Researcher: The target is a DUF1801 domain-containing protein from Chloroflexota: MGTPFDYAVARLINACAYVKTAHDLATKWRLDLTGGFTLDLYFNETLGKYSYTLIQGSERVMGWDNAAHHPGLANFPHHAHRPDGRIVPSRLGGDPKVDLDQVRQEIETFLSARKLPAE

The starting antibody Fv, with VH and VL each numbered sequentially, is: VH: QVQLVQSGAEVKKPGASVKVSCKASGYTFTDYSMNWVRQAPGQGLEWMGEINRDGTPPYYDEKFQGRVTMTRDTSISTAYMELSRLRSDDTAVYYCARERQEDDEPEDYWGQGTTVTVSS VL: DIQMTQSPSFLSASVGDRVTITCRASQSVFSFLAWYQQKPEKAPKRLIYKASYLDSGVPSRFSGSGSGTEFTLTISSLQPEDFATYYCQQQMLRPFTFGQGTKLEIK

Modeller: All structures and binding effects here are computed predictions, and none is an experimental measurement.

Researcher: What does arginine in place of VH Glu99, in CDR-H3, do?

Modeller: It comes out ahead in the prediction. The glutamate has no stable partner on the target, whereas arginine hydrogen-bonds to both the backbone and side chain of target Asn14. Its longer reach and hydrogen-bond donors probably account for the gain, although VH Tyr60 loses contact with target Glu119. This design becomes the parent sequence.

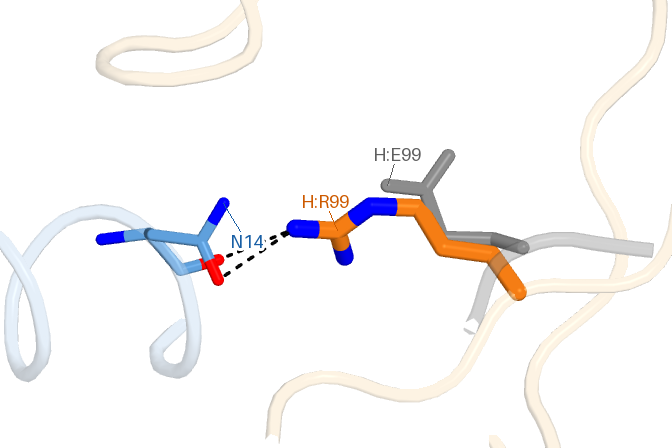
Arginine (orange) in place of VH Glu99 (gray), with target Asn14 (blue). The close-ups each come from a single predicted structure, whose polar contacts are dashed; only those that persist from model to model count as bonds in the text.

Researcher: And alanine in place of VH Gly55, in CDR-H2?

Modeller: The prediction is essentially unchanged. Glycine only grazes target Tyr18 and Ser112, and the added methyl group finds no lasting contact. Elsewhere, VH Gln101 settles against target Asn14 without evident benefit. The parent sequence keeps glycine.

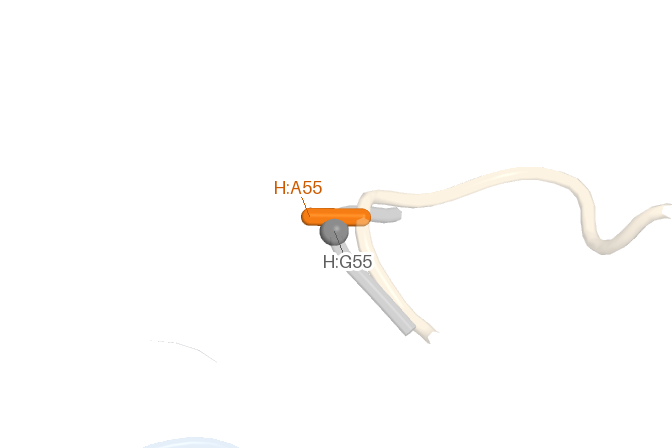
Alanine in place of VH Gly55, with no target residue near enough to draw.

Researcher: What about threonine in place of VH Asp103, in CDR-H3, with leucine in place of VL Arg94, in CDR-L3?

Modeller: That design falls far behind in the prediction and is dropped. In the parent sequence, VH Asp103 forms a salt bridge with target Arg11, while VL Arg94 hydrogen-bonds to the target backbone at Ile13, Asn14 and Cys16 and rests against Ala17. The variant has no reliable placement. Leucine's side chain cannot donate those bonds, a plausible cause, but the two mutations are not separated here.

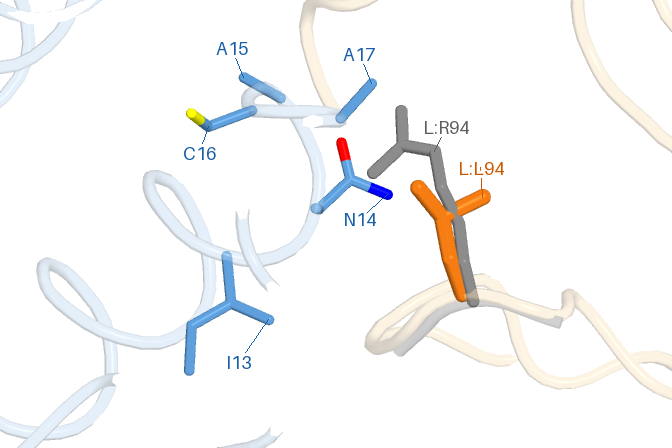
Leucine in place of VL Arg94, overlaid on the parent pose beside target Ile13 to Ala17.

Researcher: How does leucine in place of VH Asp103 fare alone?

Modeller: It comes out about level in the prediction, so aspartate stays. The salt bridge to target Arg11 gives way to contact with target Asn14, while VL Phe32 gains target Tyr7 and VL Met92 gains target Ala10. Either these contacts compensate or the bridge contributes little, which points suspicion for the previous loss toward VL position 94.

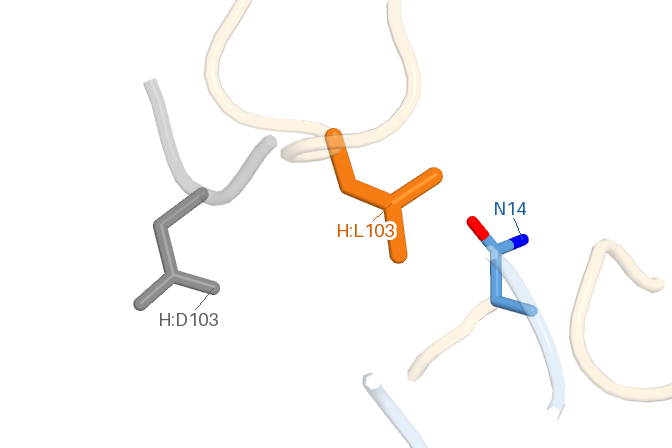
Leucine in place of VH Asp103 near target Asn14, with the parent overlaid on the new pose.

Researcher: What happens with serine in place of VH Pro57, in CDR-H2, and isoleucine in place of VL Met92, in CDR-L3?

Modeller: The modelled interaction gets weaker, and neither is kept. Serine retains proline's contacts with target Tyr18 and Ala118 but loses Pro117, and VH Thr56 comes away from target Tyr18. Isoleucine preserves the contact with target Ile13 and the backbone hydrogen bond to Asn14, and adds Ala10. These mixed changes do not show which mutation is responsible.

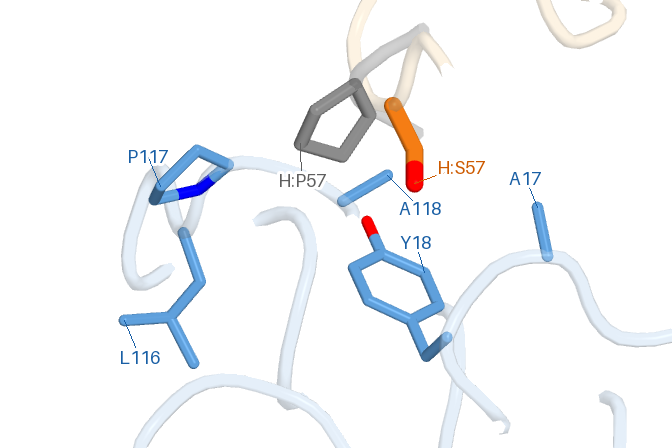
Serine in place of VH Pro57, with target Ala17, Tyr18, Pro117 and Ala118.

Researcher: Within CDR-L3, what about histidine in place of VL Gln91 and tyrosine in place of VL Leu93?

Modeller: The prediction puts this far behind the parent sequence, which stands. Before, VL Gln91 hydrogen-bonds through its backbone to target Asn14, and VL Leu93 lies against target Ile13. Afterward, the binding arrangement is too uncertain to interpret. Bulky rings may fit poorly beside this target helix, though either mutation could be the cause.

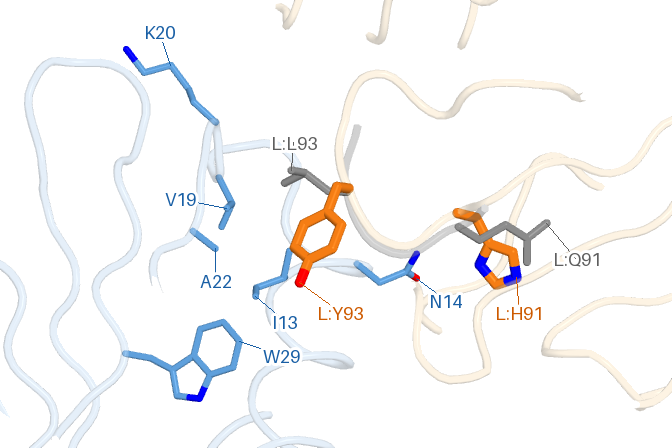
Histidine in place of VL Gln91 and tyrosine in place of VL Leu93, with target Ile13, Asn14, Val19 and Trp29.

Researcher: And leucine in place of VH Asn52, in CDR-H2, with methionine in place of VL Arg94?

Modeller: The modelled interaction gets much weaker, so both are discarded. VH Asn52 only skims target Ala17 in the parent sequence, and the variant cannot be placed with confidence. Methionine is long and flexible but lacks arginine's donors for the target backbone, making it the likelier, though unproven, cause.

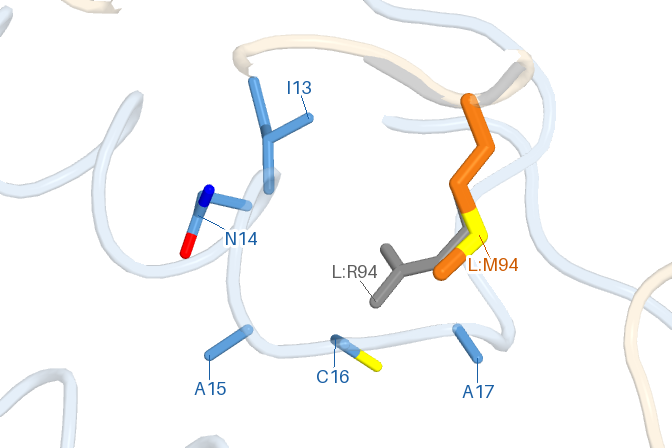
Methionine in place of VL Arg94, overlaid on the parent pose beside target Ile13 to Ala17.

Researcher: What does aspartate in place of VL Arg94 do by itself?

Modeller: It comes out far behind in the prediction, with no dependable pose. Arginine's partners, the backbone oxygens of target Ile13, Asn14 and Cys16, lie where a helix ends and carry partial negative charge. A short, negative side chain would be expected to lose those bonds and be repelled. Changing this position alone is enough for a large loss, and arginine stays.

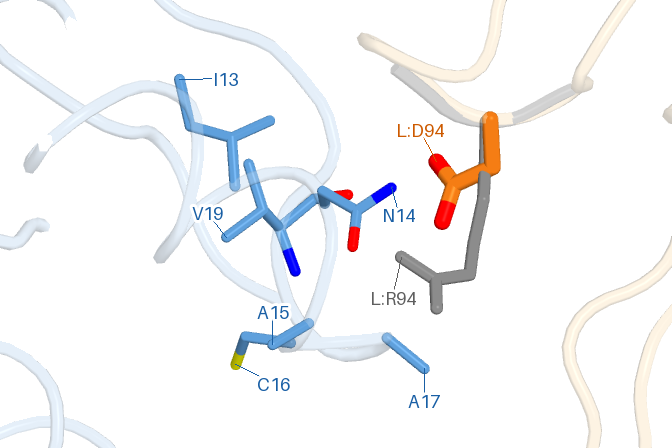
Aspartate in place of VL Arg94, overlaid on the parent pose beside target Ile13 to Ala17 and Val19.

Researcher: How about glutamate in place of VH Asp103?

Modeller: The modelled interaction holds about steady. Despite keeping the charge, glutamate loses the salt bridge to target Arg11 and finds no stable replacement, while framework residue VH Gln65 gains a hydrogen bond to the backbone of target Glu119. The bridge again looks dispensable, and the parent sequence is unchanged.

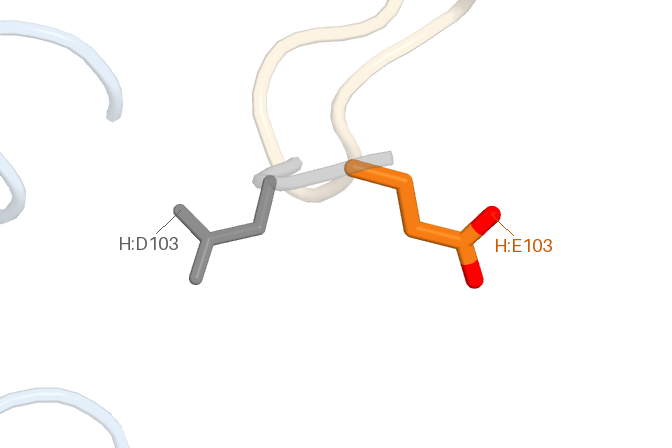
Glutamate in place of VH Asp103, with the parent overlaid on the new pose and no target residue near enough to draw.

Researcher: What follows from tyrosine in place of VH Arg53, in CDR-H2, and threonine in place of VH Arg99?

Modeller: This design comes out behind in the prediction and is set aside. Tyrosine removes a positive charge near target Arg104 but makes no lasting contact. Threonine loses the hydrogen bonds to target Asn14, and VH Gln101 leaves target Ala15. The lost bonds may outweigh any relief from repulsion, though the pairing leaves that uncertain.

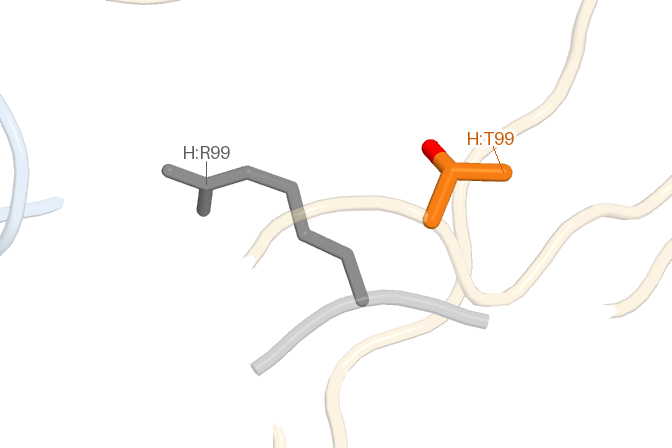
Threonine in place of VH Arg99, with the parent overlaid on the new pose and no target residue near enough to draw.

Researcher: And isoleucine in place of VH Pro57, with tyrosine in place of VL Arg94?

Modeller: A much weaker modelled interaction results, and neither is retained. Proline touches target Tyr18, Pro117 and Ala118 in the parent sequence, but the variant gives no trustworthy pose for comparison. Tyrosine's hydroxyl probably cannot reproduce arginine's backbone bonding, and isoleucine's own effect is unknown.

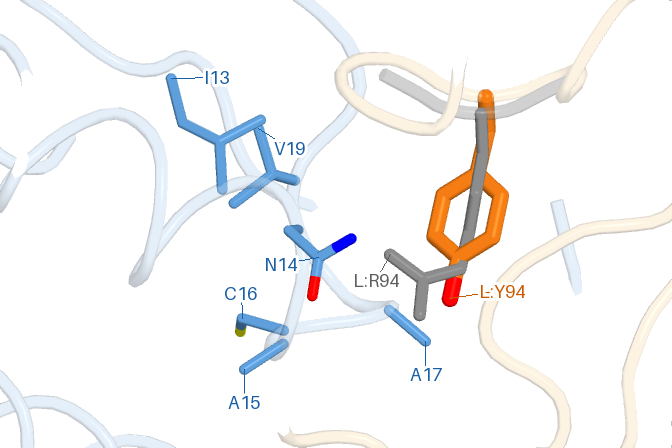
Tyrosine in place of VL Arg94, overlaid on the parent pose beside target Ile13 to Ala17 and Val19.

Researcher: What about serine in place of VL Phe32, in CDR-L1, and aspartate in place of VL Leu93?

Modeller: They land far behind in the prediction and are dropped. The phenylalanine covers target Ala10, Arg11 and Asn14, and the leucine meets target Ile13. No convincing complex emerges for the variant. Smaller, polar side chains probably leave this helix face poorly covered, although their separate costs are unclear.

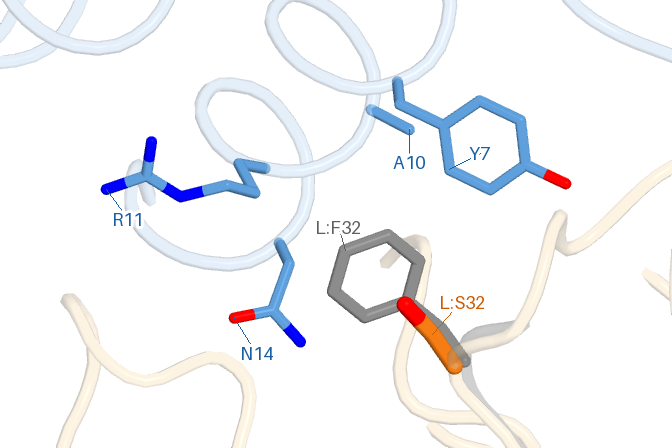
Serine in place of VL Phe32, overlaid on the parent pose with target Tyr7, Ala10, Arg11 and Asn14.

Researcher: How does phenylalanine in place of VL Ser31, in CDR-L1, compare?

Modeller: The prediction hardly moves. Serine just brushes target Tyr7, and phenylalanine makes fuller contact with it, but the contacts do not explain why this brings no gain. The mutation is not adopted.

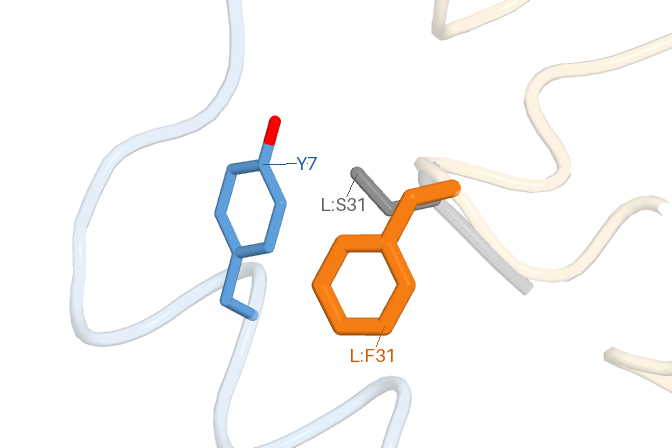
Phenylalanine in place of VL Ser31, with target Tyr7.

Researcher: What about leucine in place of VH Pro57, with aspartate in place of VL Ser31?

Modeller: The modelled interaction gets stronger, and both enter the parent sequence. Leucine keeps target Tyr18 and trades Pro117 and Ala118 for Ala17, while VH Thr56 loses target Tyr18. Aspartate sits more fully against target Tyr7 than serine does. A flexible hydrophobic side chain may suit the target loop at Ala17 and Tyr18, but neither mutation can be credited separately.

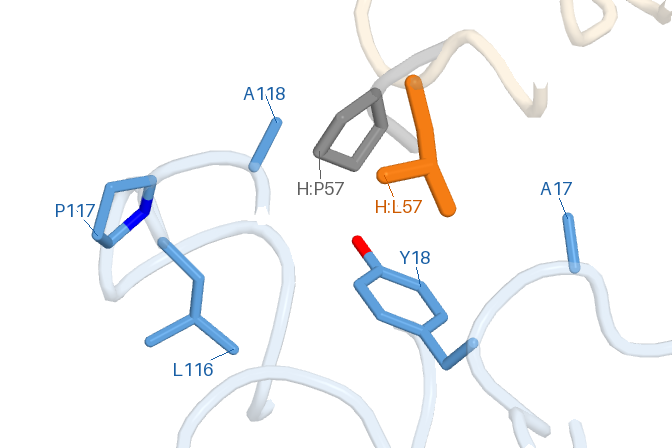
Leucine in place of VH Pro57, with target Ala17, Tyr18, Pro117 and Ala118.

Researcher: And aspartate in place of VL Phe32?

Modeller: It trails far behind the new parent sequence in the prediction, so phenylalanine stays. The ring that covers target Ala10, Arg11 and Asn14 is gone, and no reliable arrangement remains. Although target Arg11 might attract a carboxylate, this position appears to need a broad nonpolar surface.

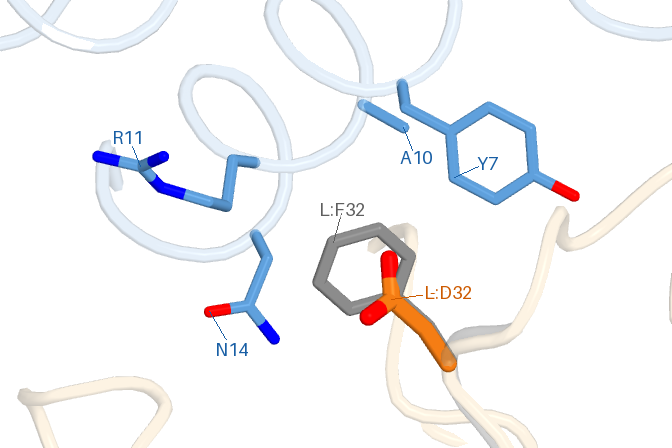
Aspartate in place of VL Phe32, overlaid on the parent pose with target Tyr7, Ala10, Arg11 and Asn14.

Researcher: What does tyrosine in place of VL Phe96, in CDR-L3, do?

Modeller: The modelled interaction gets far weaker, and the mutation is rejected. Either ring only grazes target Asn14. However, VL Met92 loses its contact with target Ile13 and its backbone hydrogen bond to Asn14, and VL Phe30 loses target Gly2. The added hydroxyl may disturb how the neighbouring residues sit.

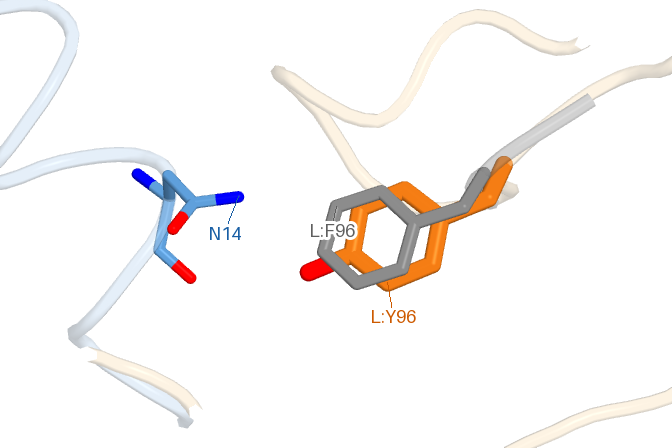
Tyrosine in place of VL Phe96, with target Asn14.

Researcher: Which design is best overall?

Modeller: The one with arginine in place of VH Glu99, leucine in place of VH Pro57 and aspartate in place of VL Ser31. It comes out far ahead of the start in the prediction, with moderate confidence in its interface. Its sequence is: VH: QVQLVQSGAEVKKPGASVKVSCKASGYTFTDYSMNWVRQAPGQGLEWMGEINRDGTLPYYDEKFQGRVTMTRDTSISTAYMELSRLRSDDTAVYYCARRRQEDDEPEDYWGQGTTVTVSS VL: DIQMTQSPSFLSASVGDRVTITCRASQSVFDFLAWYQQKPEKAPKRLIYKASYLDSGVPSRFSGSGSGTEFTLTISSLQPEDFATYYCQQQMLRPFTFGQGTKLEIK

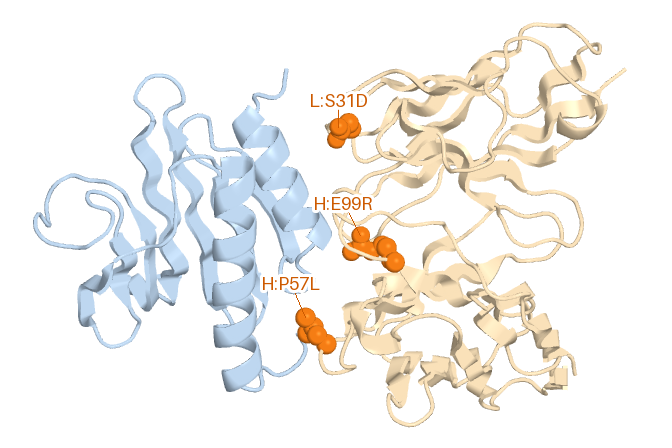
The final complex, with the target pale blue, the binder pale orange and side chains that differ from the start as orange spheres.

Researcher: What does this target want from a binder?

Modeller: The predictions favor hydrogen-bond donors around the helix end at target Asn14: arginine at VL 94 for the exposed backbone, and arginine at VH 99 for Asn14 itself, supported by the backbones of VL Gln91 and Met92. They also favor nonpolar cover along that helix, from aromatic VL Phe30 and Phe32 around target Ala10, and VL Met92 and Leu93 against target Ile13. VH Leu57 and VL Asp31 are favored as a pair, while VH 103 tolerates losing its salt bridge.

The predictions argue against replacing VL Arg94, putting a small polar residue at VL 32, introducing rings at VL 91 and 93 together, or adding a hydroxyl to VL Phe96.